The target was the antirepressor AbbA from Bacillaceae: MEKTKNDLLLSETEKDLLLEVLISQNYVKELVSCEITDIECGVKKTEEARIKKLNDLFDRIVDAGL

The starting antibody Fv had a heavy chain (HC) and a light chain (LC), each numbered sequentially: VH: QVQLVQSGAEVKKPGASVKVSCKASGYTITYYITNWMRQAPGQGLEWMGWIHKNLGKITYADKFQGRVTFTLDTSISTAYMELSRLRSDDTAVYYCARIDSKEGAFAYWGQGTLVTVSS VL: DVVMTQSPLSLPVTLGQPASISCRSSQSLLNSNGNNLLHWYLQKPGQSPQLLIYLASNRASGVPDRFSGSGSGTDFTLKISRVEAEDVGVYYCMQQIQLPVTFGQGTKLEIK

Co-folded model of the target and the binder:
């Protein structure tokens, strides 16, 4: 079966598991930080609303001690 | 609307320091990188580095490492660039700038601050 | 560092005629997402730089359609189909593929 690049659909249980793994590996904060940095250095482009959402998410991650 | 307003022109002697301010309006300054560039008279543009306050990330171009400091006062939405041990070849117009997230390019520039270093 | 080389450095143009500016980089500006991280700016006399073209070929908001950009990899071109008096200034290309961000030397466009 050919793996599609952007068509992976995750169940709610699978999303929770993925998040648990990212938290246990201490990757959540760094991944969001790198995404913001890539956008702000011009490596990636995005809509203005998304950069704001990413920063809001970063703040919540920090506030949660992750 | 996004706007960057810089402090006024400065005249300094060699060996002194200068601190240029860049007041941001129309956006949350801590959510974006503030870049600093300079342009010596009759010369092209030179990137000095950037700060992202919220992420706690700062990058200085190698040429300025050890002489330049970027800071930000969130309460007044203002970024600062301080350059120490000034020399005559630091005479330039200094700019702050921000990327537009859709374009990925410096779409927003301050008006520039002329710093003249002379004995 | 990525070296950006513009030509010509001085460009006198008759009003209403086309102009073309070349920019060459010392390494490819094409990123893994298929974008050329190359931008064009105009600095009018006494002003801050203003963005004209982003990602090699896209006009920034408010930029007239007489401006166009093309090229990929290491060779890029800015074209003005009919030069107007307000186009006078210095044109810069800029790369963002790696730090430090670097600019071309500039091309001074003048009406002759």

Every structure and binding effect described here was predicted by computation, not measured.

## Candidate 1: HC Asp100

The first mutation put alanine in place of HC Asp100, whose negative charge lay near that of the target's Glu48. It left the predicted interaction essentially alone, and the starting design remained the baseline. Alanine made no lasting contact, and removing the like charge brought no clear benefit, so the repulsion probably cost little.

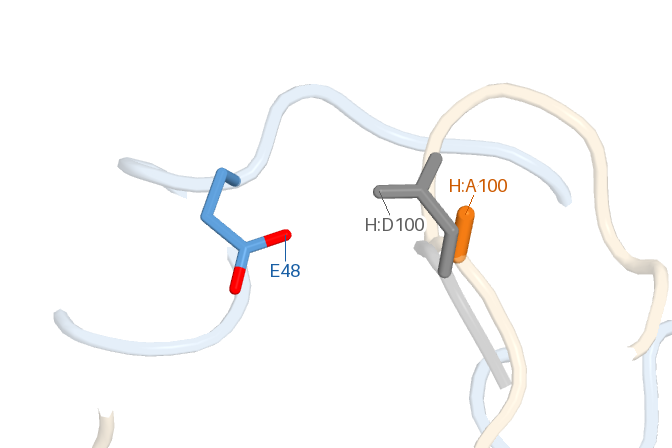
Alanine (orange) in place of HC Asp100 (gray), with the target's Glu48 (blue). The close-ups each come from a single predicted structure, whose polar contacts are dashed; only those that persist from model to model count as bonds in the text.

## Candidate 2: HC Tyr31 and Leu55

This candidate combined asparagine in place of HC Tyr31 with valine in place of HC Leu55. The tyrosine had rested against target Lys52 and Asn55 and hydrogen-bonded to Asn55, Asp56 and Asp59, while the leucine had nestled against target Ser33, Ile36 and Phe58.

Modelled binding fell far below the baseline, and the antibody could not be placed reliably. The smaller side chains may have left the target's helices poorly covered, though neither mutation could be blamed individually.

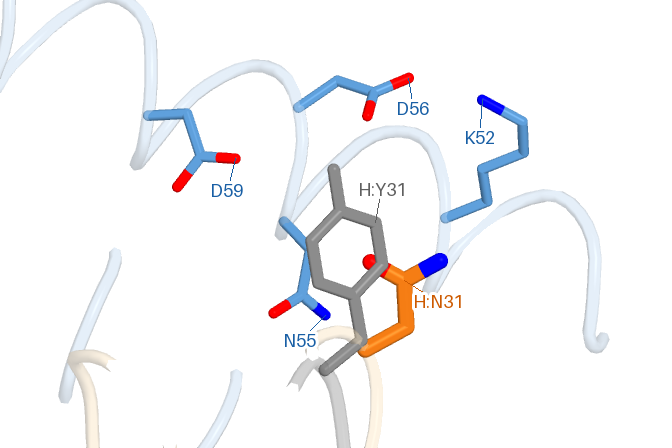
Asparagine in place of HC Tyr31, with target Lys52, Asn55, Asp56 and Asp59.

## Candidate 3: HC Lys57

Next came arginine in place of HC Lys57, which had hydrogen-bonded to target Ser33 and Thr37. The predicted outcome for engagement was a loss. No dependable binding geometry emerged to explain it, but perhaps arginine's broad tip suited these small hydroxyl side chains less well than lysine's compact amine.

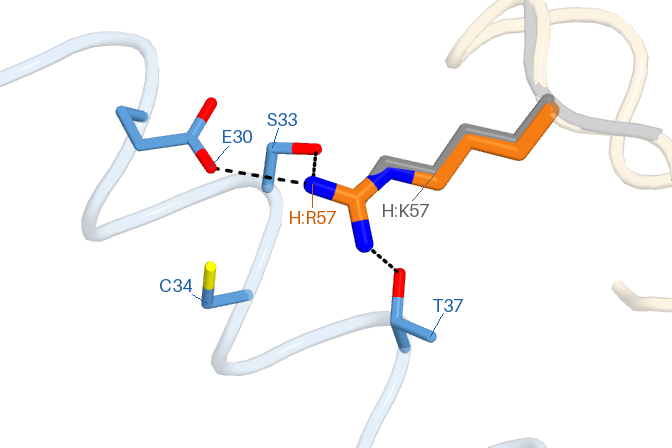
Arginine in place of HC Lys57, with target Glu30, Ser33, Cys34 and Thr37.

## Candidate 4: HC Tyr32

Histidine went in place of HC Tyr32, which had lain against target Glu40, Glu48 and Ile51 and hydrogen-bonded to Glu48. With this mutation, the binder was predicted to grip better, and it became the baseline.

Histidine hydrogen-bonded to Glu40 as well as Glu48 and still touched Ile51. HC Ser101 also gained hydrogen bonds to target Glu48 and the Thr46 backbone. A smaller ring with two nitrogens probably fitted better between the acidic side chains.

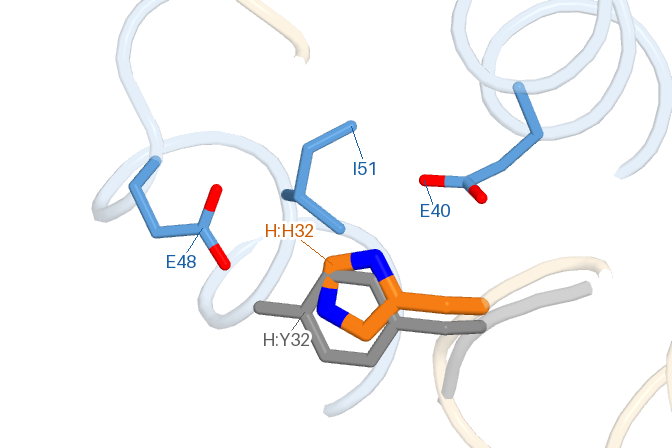
Histidine in place of HC Tyr32, with target Glu40, Glu48 and Ile51.

## Candidate 5: HC Arg98

This candidate had asparagine in place of HC Arg98, the salt-bridge partner of target Glu48. The thing to know about this mutation is that it greatly weakened the predicted interaction. Short, neutral asparagine held no consistent contact with the target, suggesting that a long, positive side chain mattered here.

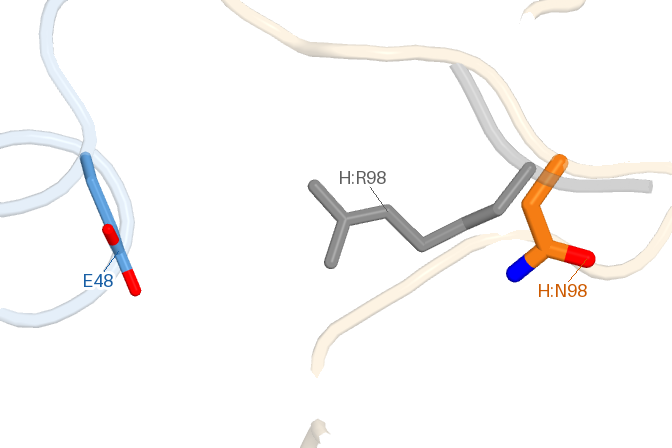
Asparagine in place of HC Arg98, with target Glu48.

## Candidate 6: HC Gly104

Isoleucine was tried in place of HC Gly104, which had only grazed target Gly42. Per the model, binding moved downward from the baseline. Isoleucine pressed against target Gly42 and Lys45, but LC Leu55 lost its own contact with Lys45. The added bulk may have disturbed an existing fit.

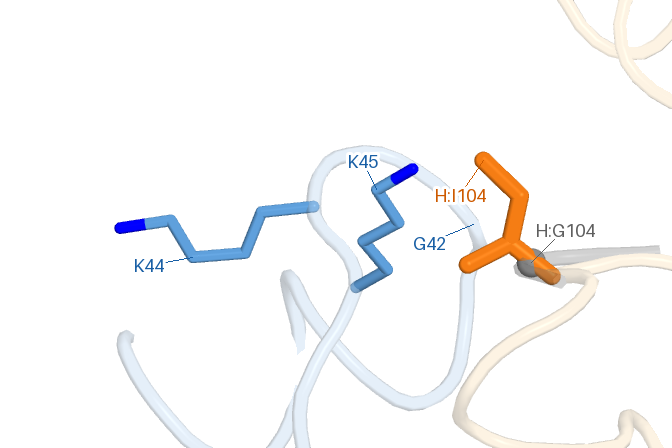
Isoleucine in place of HC Gly104, with target Gly42, Lys44 and Lys45.

## Candidate 7: HC Lys102

Here glutamine stood in place of HC Lys102, which had leaned on target Glu47 and shared a backbone-to-backbone hydrogen bond with target Thr46. The computed outcome was no real change in engagement, so lysine stayed. Glutamine made the same contacts, which apparently did not need a positive charge.

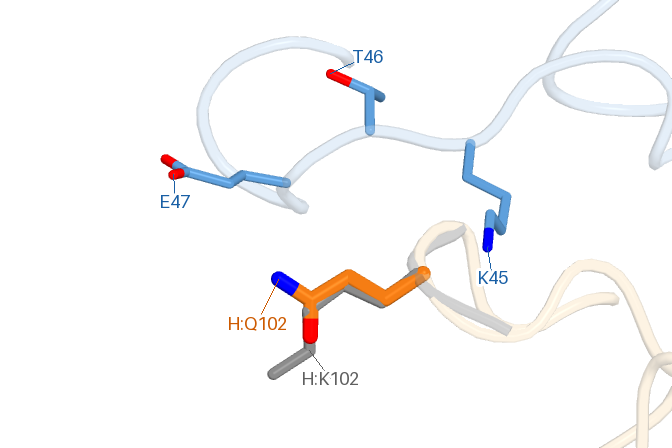
Glutamine in place of HC Lys102, with target Lys45, Thr46 and Glu47.

## Candidate 8: HC Leu55 and LC Gln96

Phenylalanine in place of HC Leu55 came together with methionine in place of LC Gln96. The leucine had touched target Ser33, Ile36 and Phe58, and the glutamine had hydrogen-bonded to the backbone of target Cys41.

With this pair, the binder was expected to grip far worse, and its position on the target was uncertain. Phenylalanine may have crowded its site, and methionine lacked glutamine's hydrogen-bonding amide. Either or both could have been responsible.

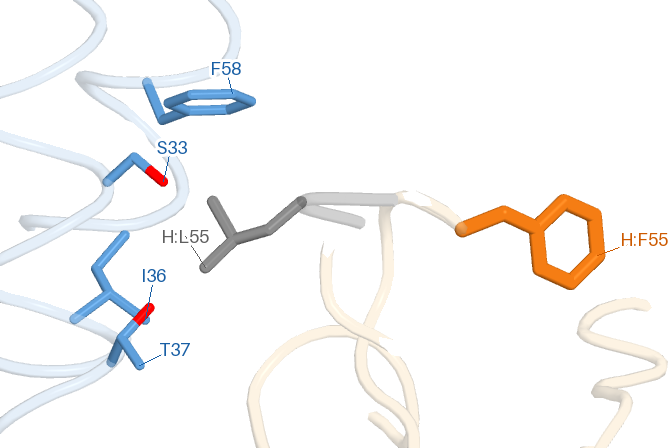
Phenylalanine in place of HC Leu55, laid onto the earlier design's pose, with target Ser33, Ile36, Thr37 and Phe58.

## Candidate 9: HC Ile99 and Ser101

This candidate carried valine in place of HC Ile99 and lysine in place of HC Ser101. The isoleucine had sat against target Glu40, and the serine had hydrogen-bonded to target Glu48 and the Thr46 backbone. Together the mutations sharply weakened the predicted interaction.

Valine still reached Glu40. Lysine kept the backbone pairing with Thr46, lost serine's other contacts there, touched target Ile51 and formed a salt bridge with Glu48. Meanwhile, HC Tyr31 lost contacts with target Lys52, Asn55 and Asp56. Those losses may have outweighed the new bridge, though the mutations' effects could not be separated.

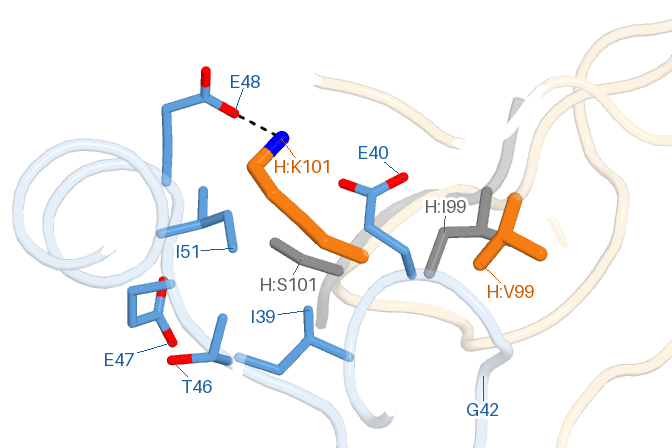
Lysine in place of HC Ser101 and valine in place of HC Ile99, with target residues including Glu40, Thr46, Glu48 and Ile51.

## Candidate 10: HC Lys57

Threonine went in place of HC Lys57, the hydrogen-bond partner of target Ser33 and Thr37. Relative to the baseline, modelled binding dropped. Threonine found no stable partner, and HC Trp50 lost its contact with Thr37. Taken with the arginine result, this suggested that both lysine's reach and its small tip mattered.

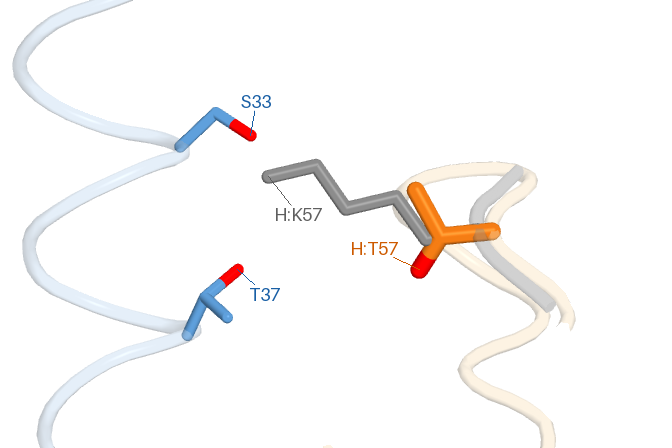
Threonine in place of HC Lys57, with target Ser33 and Thr37.

## Candidate 11: HC Lys102

Asparagine was tried in place of HC Lys102, which had touched target Glu47 and paired with the Thr46 backbone. Predicted engagement came out about the same, and the baseline stood. Asparagine kept the backbone hydrogen bond but let go of Glu47, implying that the latter contact contributed little.

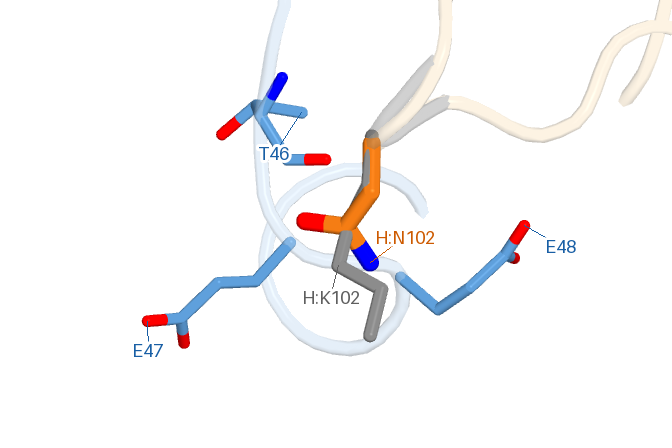
Asparagine in place of HC Lys102, with target Thr46, Glu47 and Glu48.

## Candidate 12: LC Gln96

This mutation put asparagine in place of LC Gln96, which had hydrogen-bonded to the backbone of target Cys41. With it, the binder gripped better in the model and became the new baseline.

Asparagine kept that bond, while HC Ser101 lost its hydrogen bond to target Glu48. These contacts did not explain the gain, though a shorter amide side chain may have given up less flexibility on binding.

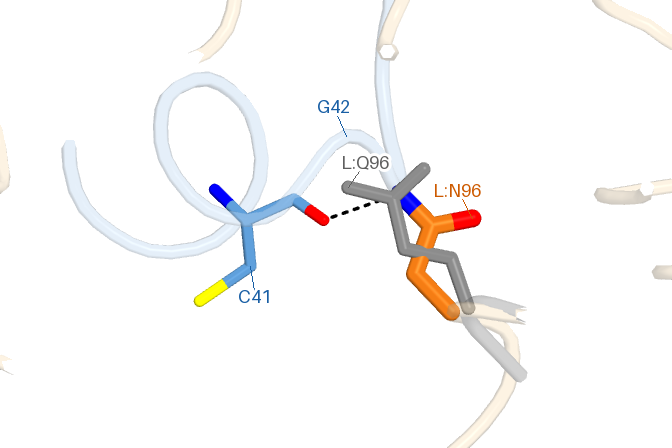
Asparagine in place of LC Gln96, with target Cys41 and Gly42.

## Candidate 13: HC Lys102

Arginine went in place of HC Lys102, which in this baseline lay against target Glu47 and formed a salt bridge with it. The mutation left the predicted interaction much as it was and was not kept. Arginine gave up the Glu47 contacts and paired its backbone with that of target Thr46, again suggesting that the side chain here mattered little.

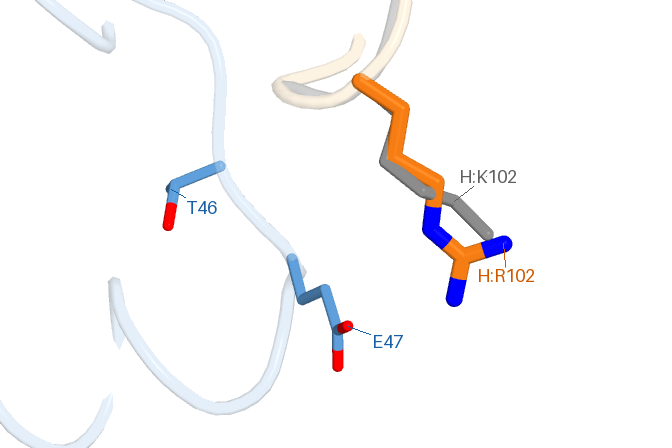
Arginine in place of HC Lys102, with target Thr46 and Glu47.

## Candidate 14: HC Ile99

This candidate had glycine in place of HC Ile99, which had rested on target Glu40 and Cys41. Computed binding moved steeply downward from the baseline, and no trustworthy arrangement of the complex emerged. Removing the side chain probably left a gap and may have loosened the loop.

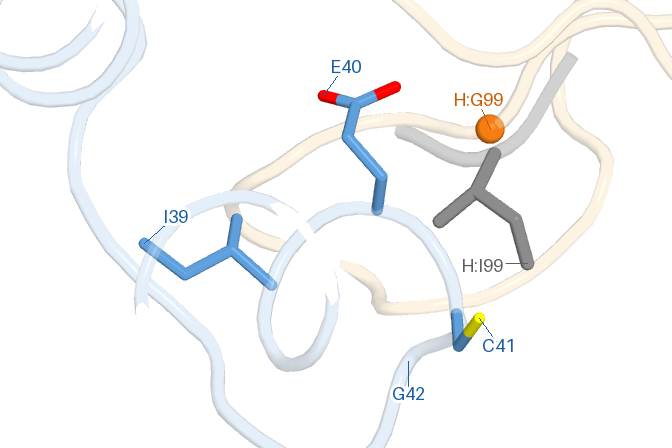
Glycine in place of HC Ile99, with target Ile39, Glu40, Cys41 and Gly42.

## Candidate 15: HC Thr28 and LC Asn33

Isoleucine in place of HC Thr28 was paired with aspartate in place of LC Asn33. The threonine had made no persistent contact, and the asparagine had only brushed target Val43. The outcome for predicted engagement was an improvement, and both mutations were kept.

Isoleucine just reached target Lys52, and aspartate still skimmed Val43. Such light contacts neither explained the gain nor showed which mutation produced it.

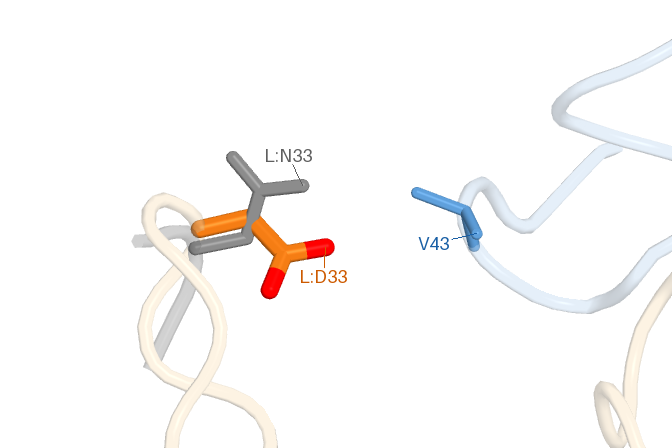
Aspartate in place of LC Asn33, with target Val43.

## What AbbA wants from a binder

The best design was candidate 15: VH: QVQLVQSGAEVKKPGASVKVSCKASGYIITYHITNWMRQAPGQGLEWMGWIHKNLGKITYADKFQGRVTFTLDTSISTAYMELSRLRSDDTAVYYCARIDSKEGAFAYWGQGTLVTVSS VL: DVVMTQSPLSLPVTLGQPASISCRSSQSLLNSDGNNLLHWYLQKPGQSPQLLIYLASNRASGVPDRFSGSGSGTDFTLKISRVEAEDVGVYYCMQNIQLPVTFGQGTKLEIK

It carried histidine in place of HC Tyr32, isoleucine in place of HC Thr28, asparagine in place of LC Gln96 and aspartate in place of LC Asn33. Its predicted binding was far better than the starting design's, with moderate confidence in the modelled interface.

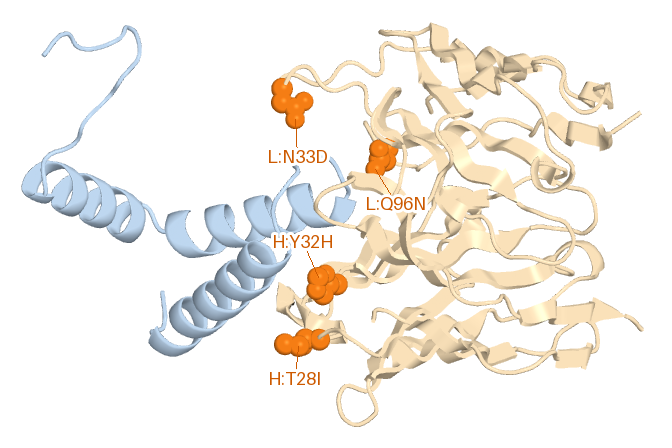
The whole final complex, with the target pale blue, the binder pale orange and the side chains that differ from the start as orange spheres.

Facing the target's acidic Glu40 and Glu48, the predictions favored a compact hydrogen-bonding ring at HC His32, a long positive side chain at HC Arg98 and hydrophobic bulk at HC Ile99. They also favored lysine at HC position 57, reaching target Ser33 and Thr37, and a short amide at LC Asn96, facing the target's Cys41 backbone.

The best design also retained aromatic HC Tyr31 along the target helix from Lys52 to Asp59, medium-sized hydrophobic HC Leu55 against target Ile36 and Phe58, and small, polar HC Ser101 beside target Thr46. These were changed only in paired mutations, so their individual requirements were less certain. HC Asp100 and Lys102 tolerated every replacement tried.

The predictions argued against adding bulk at HC Gly104, stripping the side chain from HC Ile99, giving up the HC Arg98 salt bridge, or assuming that arginine could stand in for HC Lys57.